The target is dihydroneopterin aldolase.

Target sequence: MAEITDRDTALFESGIKLGALYHQFVGSPVNLSTAGSLEVAIRDSISLQPCVQSITVAIDREMVRGRINDLGYCELEGRMLGVEAVIRYGTAVVHVGMRYDAEMDYPMMSVQQIEQIGQIRQIEQDKHTEQTEQTEQIRQTEQIRQTEQIRQTEQTEVG

Starting minibinder: GDDDDDERFRELIREISKVARQARKGGRRVFFPPPKIPDEDDDAAALVLLGLLRYWLEYSDEFRRVILRLLRRQ

This is the structural model for those sequences.
Amino acid sequence: MAEITDRDTALFESGIKLGALYHQFVGSPVNLSTAGSLEVAIRDSISLQPCVQSITVAIDREMVRGRINDLGYCELEGRMLGVEAVIRYGTAVVHVGMRYDAEMDYPMMSVQQIEQIGQIRQIEQDKHTEQTEQTEQIRQTEQIRQTEQIRQTEQTEVG
Amino acid sequence: GDDDDDERFRELIREISKVARQARKGGRRVFFPPPKIPDEDDDAAALVLLGLLRYWLEYSDEFRRVILRLLRRQ
Repeated sequence: MAEITDRDTALFESGIKLGALYHQFVGSPVNLSTAGSLEVAIRDSISLQPCVQSITVAIDREMVRGRINDLGYCELEGRMLGVEAVIRYGTAVVHVGMRYDAEMDYPMMSVQQIEQIGQIRQIEQDKHTEQTEQTEQIRQTEQIRQTEQIRQTEQTEVG
Repeated sequence: GDDDDDERFRELIREISKVARQARKGGRRVFFPPPKIPDEDDDAAALVLLGLLRYWLEYSDEFRRVILRLLRRQ
């Protein structure tokens, strides 16, 4: 715990992004005709921030419909939001979400997955190949070469 | 070593909980339950909750002091 890792920072940034989304947009006027534009605005605004690899935002139209006031709109509530985000810092990737929980009657935040990017990422980037057997041999060879390269770099470091 | 790190994390959780009870938006109290995390990793939950509260405490120096104090241990 003495050192802050990429995983720690990615988790912290995940909280920051969900907190920013909630803080900046909950309370915004919305109705059925503007909900789609608001979803896009939230997505694009949060996507500008560092560490955000992707984000999807859905506003529950049935909840909006049930809350429309006499002036034809309601204020966006956290309960109306369904959010999925992928946050990356360095070698760490966190999949985080915010989604209505009926038992709590509240938007519950969750971390769905925490992963480290490395040798597996190279295999995933090559997933769409036409020659499976040859491609897998090539990928295995590249992984071995990259691993040896990393070892050589570590061997040259004095200290 | 490990005992010091454990106490640091317990104090972090206590400080986060204290700040979370004071979080407000538009004068109304906002409740943030700890996030659901695989394997119930309390350290990960504390980090997410700490990040969640950052924007609420931009209206207060308390969150910034808590963050700097608890993360300065590099």

Every structure here, and every gain, loss or tie in binding, is computed rather than measured.

The first mutant combines L50->F and Y55->Q, and is predicted to bind more loosely than its parent, the starting design. In the parent's second helix, L50 rests against target F12, and Y55 covers target G19, A20 and H23. The mutant cannot be placed reliably, so losing the tyrosine ring is only a possible cause.

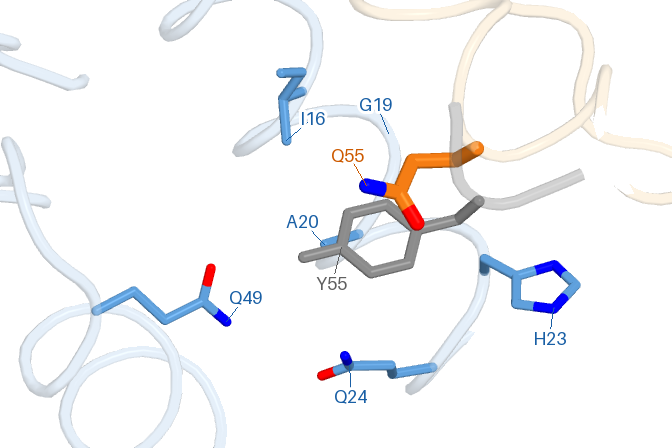
Y55->Q near target G19, A20 and H23, with the old side chain gray, the new one orange and target residues blue. The close-ups each come from a single predicted structure, whose polar contacts are dashed; the text goes by what most predictions agree on, which may be fewer bonds.

The complex bearing F32->P is likely looser than the parent's. Binder F32 sits in a loop and touches target M109. Proline removes the aromatic ring and restricts the backbone, but no trustworthy structure emerges to show which matters.

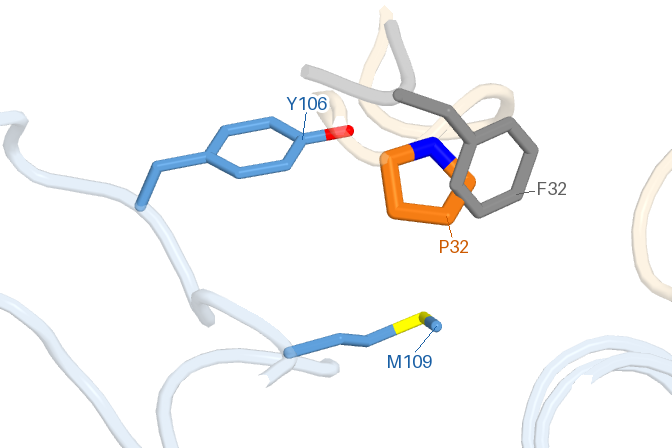
F32->P beside target Y106 and M109.

Relative to the parent, K25->Q, G51->S and R54->L sharply lower predicted affinity. Binder K25, in the first helix, hydrogen-bonds to the backbone of target H23, while binder G51 and R54 graze the target helix around I16. Serine may crowd that approach, though the new contacts are uncertain.

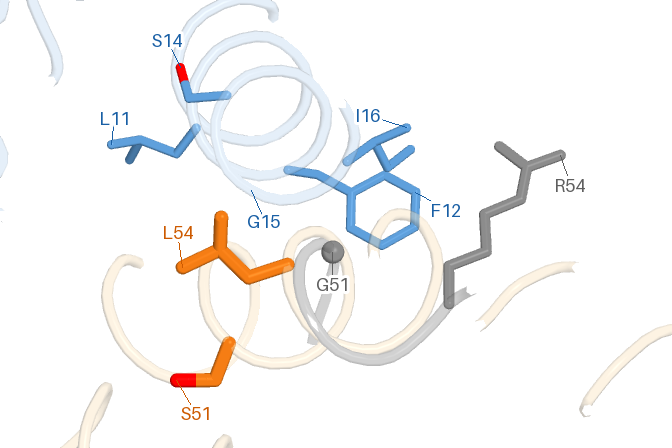
G51->S and R54->L overlaid on the parent's pose, near target F12, G15 and I16.

Next come F32->L, A44->F and L52->R, giving a much looser binder in the prediction. The parent's A44 meets target L11, and its L52 lies against target G15, L18 and M109. The mutant's placement is unresolved, but burying arginine's charge in that nonpolar patch would plausibly be costly.

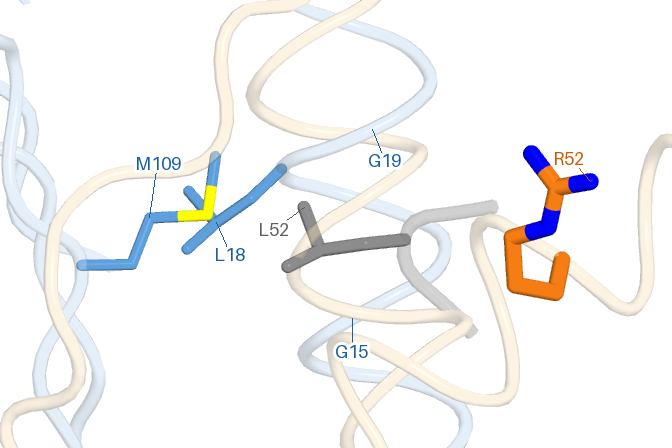
L52->R overlaid on the parent's pose, among target G15, L18 and M109.

With K25->R, L47->F and Y55->F, the complex is expected to be looser than the parent's. Binder L47, in the second helix, leans on target D8 and L11, where a rigid ring may fit less well. Position 55 keeps its ring but loses its hydroxyl. Without a reliable structure, the cause stays open.

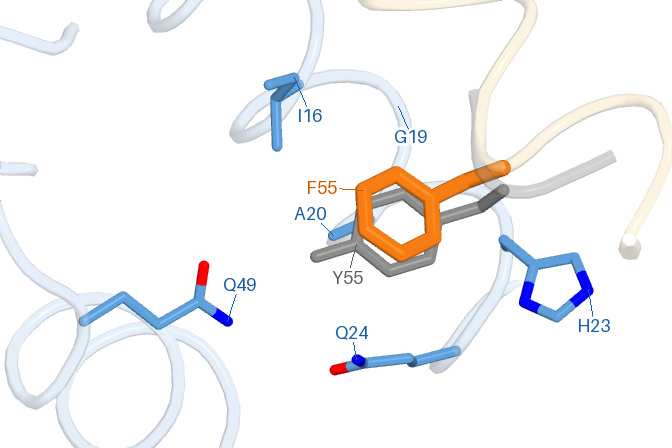
Y55->F near target G19, A20 and H23.

Against the parent, D5->Y, R8->M and G51->Y greatly reduce computed affinity. Binder D5 touches target M1, and binder R8 has no lasting partner. No dependable arrangement emerges. Both mutants that enlarge G51 fare badly, hinting at limited room, although neither isolates it.

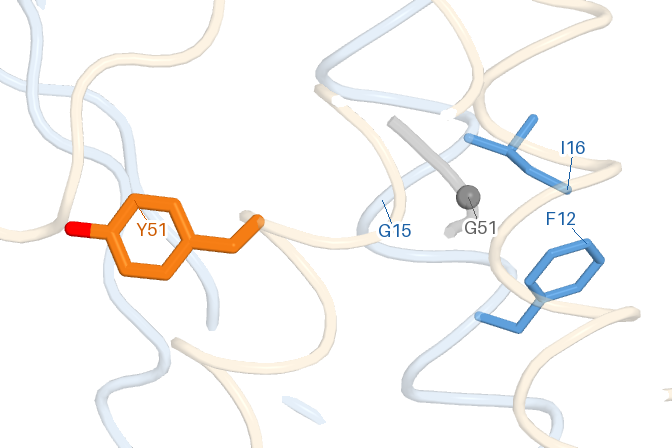
G51->Y overlaid on the parent's pose, facing target F12, G15 and I16.

The mutant with R8->Q, F31->Y and F32->H is predicted to bind about as tightly as the parent, which is retained. The binder shifts: position 31 gives up its packing and backbone hydrogen bond with target Y106, and position 32 moves from target M109 to V26. New hydrogen bonds from the backbones of binder P33 and P34 to target Y22 and Y106 may compensate.

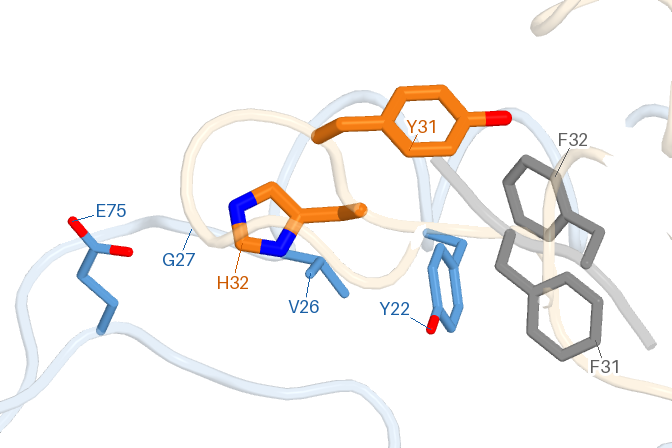
F31->Y and F32->H near target Y22, V26 and E75, with the parent overlaid on the new pose.

The complex bearing L52->W is likely tighter than the parent's, by prediction, and this mutant becomes the parent. Tryptophan keeps leucine's contacts with target G15, L18 and M109 and also reaches G19. Glycines leave a shallow hollow on a helix, which the broad ring probably fills better. The binder also resettles, bringing its R24 to target D105 and Y106, while the backbone hydrogen bond to Y106 passes from binder F31 to F32.

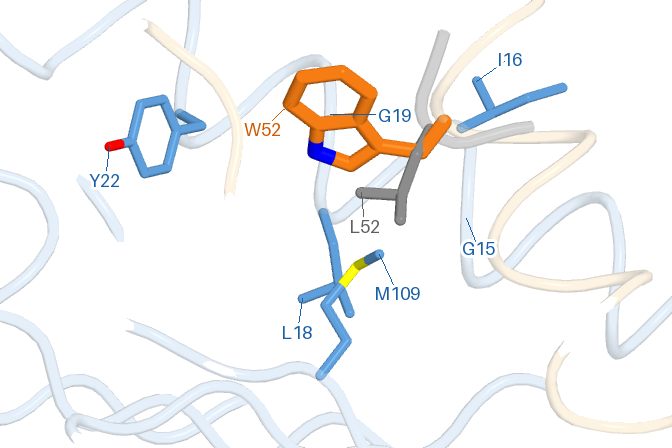
L52->W among target G15, L18, G19 and M109.

With this parent as the baseline, F32->G and Y59->D lower modelled affinity. The backbones of binder F32 and Y59 hydrogen-bond to target Y106 and H23 respectively, whereas neither replacement holds a lasting contact. Binder R24 also loses contacts as the pose moves. A more flexible loop may contribute, as may the new charge in the second helix.

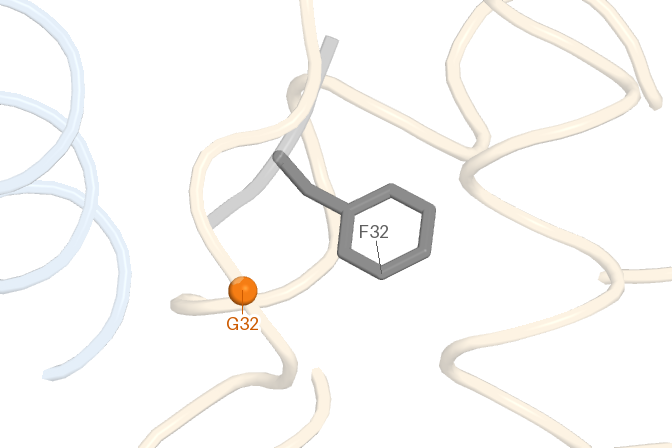
F32->G with the parent overlaid on the new pose and no target residue near enough to draw.

Combining V30->S, D42->T and W56->F gives a looser predicted binder than the parent. Binder W56 lies over target G19, Y22 and H23 and hydrogen-bonds to the G19 backbone. Phenylalanine, smaller and lacking the ring NH, keeps none of this. Positions 30 and 42 make little or no contact either way, so W56->F is the likeliest cause, though it is not isolated.

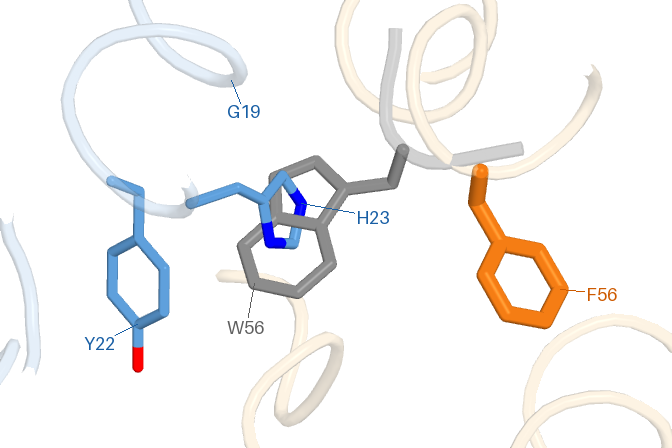
W56->F beside target G19, Y22 and H23.

The complex carrying R21->W, A45->W and W52->H is expected to be far looser than the parent's. Binder R21 and A45 only brush target M104 and V111, and the mutant has no reliable placement. Histidine may be too small and polar to replace W52, or the added tryptophans may crowd the interface.

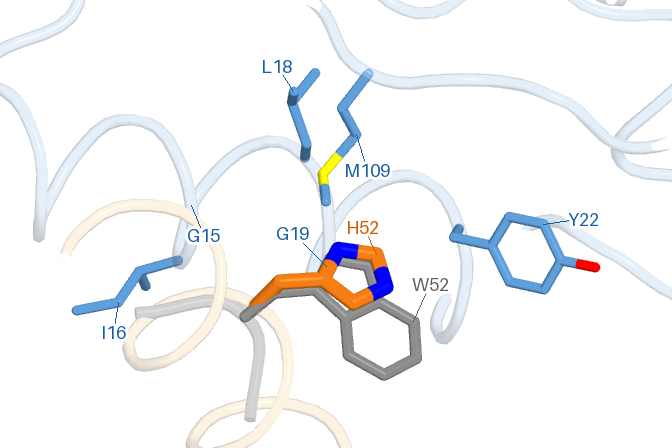
W52->H among target G15, L18, G19 and M109.

Relative to the parent, R24->E, V30->T and F32->P raise predicted affinity, and all are carried forward. Binder R24 pairs with target D105 but sits near the like charge of target R79; glutamate turns that repulsion into a salt bridge. Binder P32 settles against target Y22, binder P34 takes over the backbone hydrogen bond to target Y106, and T30 has no steady partner. F32->P alone is unfavorable in the starting design, so its effect may depend on context, or the other changes may outweigh it.

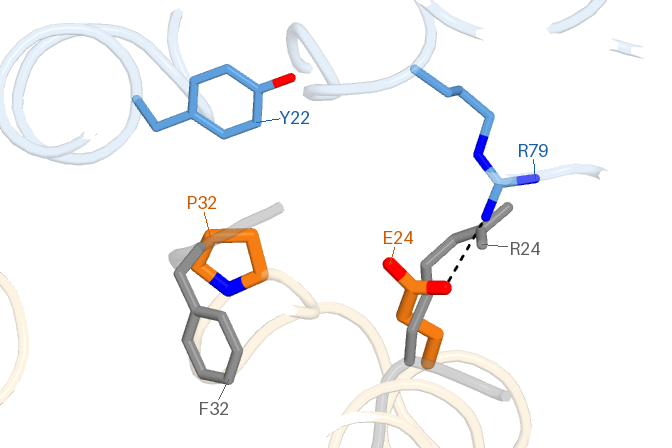
R24->E and F32->P near target R79 and Y22, with the parent overlaid on the new pose.

The next mutant bears P32->R, P34->E and L47->V, and is computed to bind far more loosely than the parent. It replaces the prolines that meet target Y22 and Y106, and shortens the side chain facing target D8 and L11. Lost loop stiffness and thinner packing are both plausible, but the new contacts are unresolved.

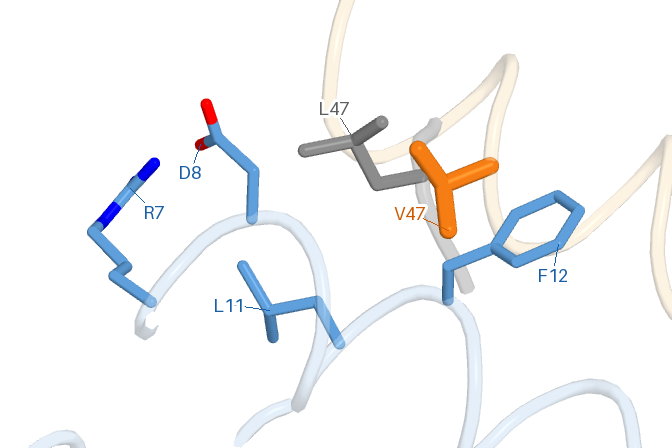
L47->V overlaid on the parent's pose, near target D8, L11 and F12.

With R21->K and D39->A, the complex is predicted to be tighter, making this the new parent. Binder R21 hydrogen-bonds to the backbone of target D105 and touches Y106. Lysine keeps the hydrogen bond and adds a salt bridge to D105, despite lying near target R79. Loop position 39 has no steady contact before or after, but nearby binder D41 gains a salt bridge to target R7. Either ion pair could contribute.

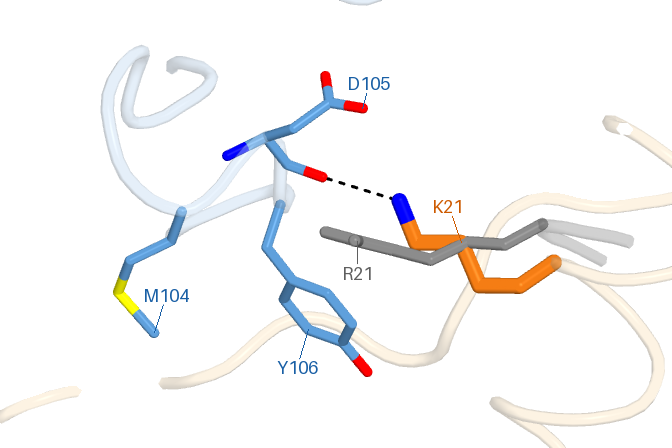
R21->K beside target M104, D105 and Y106.

Against that parent, S17->V and P35->A sharply lower modelled affinity. Binder S17, in the first helix, hydrogen-bonds to target Y106; valine has no hydroxyl and simply rests against M104 and Y106. Binder P35 sits on target P107 and M109, whereas alanine only skims M108 and M109. The pose shifts, suggesting that one or both original residues help position the binder.

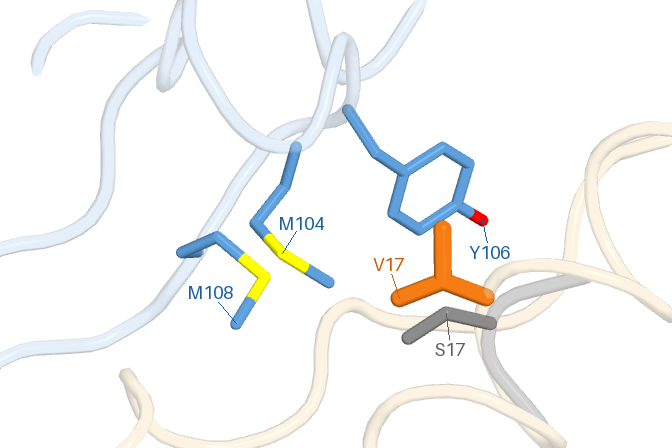
S17->V near target M104, Y106 and M108, with the parent overlaid on the new pose.

Together, K36->V, V48->F and Y59->T give a much looser predicted binder than the parent. Binder K36 lies along target M104, Y106 and M108 and pairs its backbone with those of P107 and M109; valine retains only the Y106 contact. Position 48 trades target L11 for a broad patch including L18, V96 and V111, while position 59 still grazes target H23. The wider contact does not rescue the mutant, perhaps because the backbone pairing matters more.

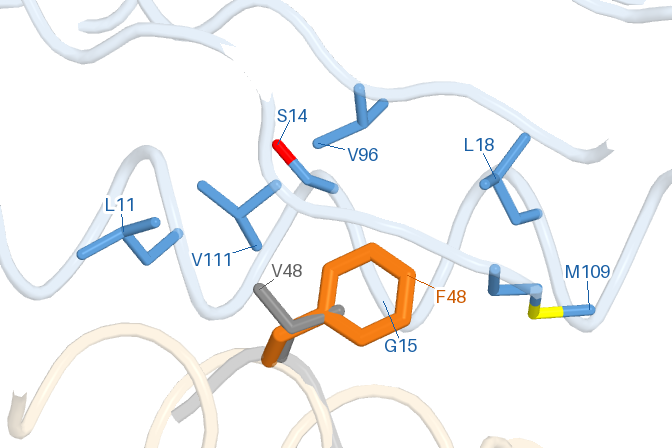
V48->F among target L11, L18, V96, M109 and V111.

The complex bearing Y55->P is expected to be far looser than the parent's. Binder Y55 covers target I16, G19, A20 and H23 and hydrogen-bonds to H23. Proline keeps none of these contacts and, lacking a backbone NH, probably distorts the second helix too. The binder moves, and even its S17 loses the hydrogen bond to target Y106.

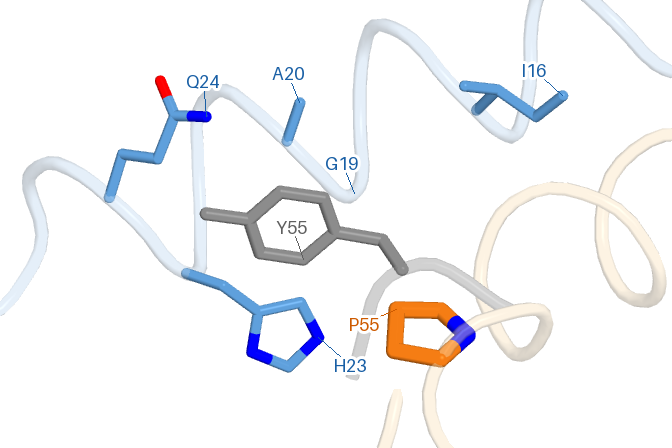
Y55->P near target I16, G19, A20 and H23.

With the parent as the baseline, F31->P and W52->A greatly lower computed affinity. Binder F31 has no steady partner, while proline there reaches target H23. Alanine at 52 still touches target G15 and M109, but the binder shifts, and its S17 and K21 lose their hydrogen bonds to target Y106 and D105. Closing the gap left by the ring may pull the rest out of register, though the loop change could also contribute.

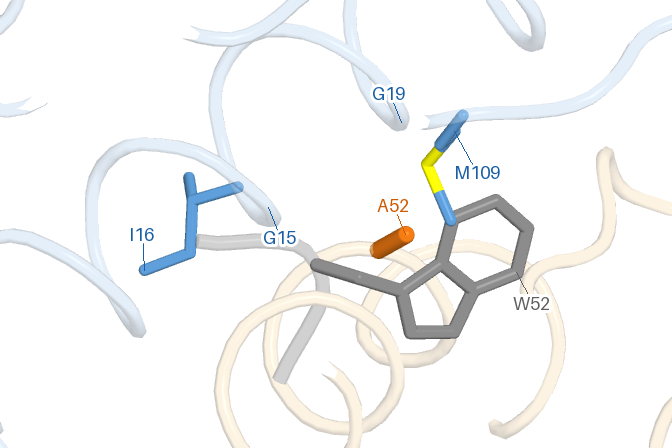
W52->A near target G15, G19 and M109, with the parent overlaid on the new pose.

The best design overall carries R21->K, R24->E, V30->T, F32->P, D39->A and L52->W. It is predicted to bind far more tightly than the starting design, with a confidently modelled interface.

Final minibinder: GDDDDDERFRELIREISKVAKQAEKGGRRTFPPPPKIPAEDDDAAALVLLGWLRYWLEYSDEFRRVILRLLRRQ

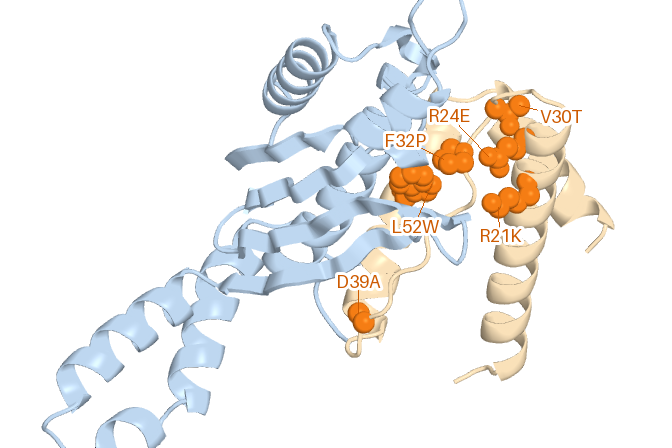
The final complex, with the target pale blue, the binder pale orange and side chains that differ from the start as orange spheres.

The predictions favor a binder helix that lays nonpolar side chains along the target helix from L11 to H23. The clearest preference is tryptophan at binder position 52, over target G15 and M109. Tyrosine at 55 and tryptophan at 56 near target H23, leucine at 47 against target L11, and glycine at 51 also appear worth keeping, though most of that evidence comes from combined changes.

Beside that helix, they favor a proline-rich binder loop at positions 32 to 35, against target Y22 and Y106 to M109, followed by K36 pairing backbone to backbone. The favored polar residues match their partners: binder S17 with target Y106, binder K21 with target D105, binder E24 with target R79, and binder D41 with target R7. The predictions argue against proline at binder position 55 and, less directly, against small or polar residues at 52, added bulk at 51, and stripping the loop of its prolines or K36.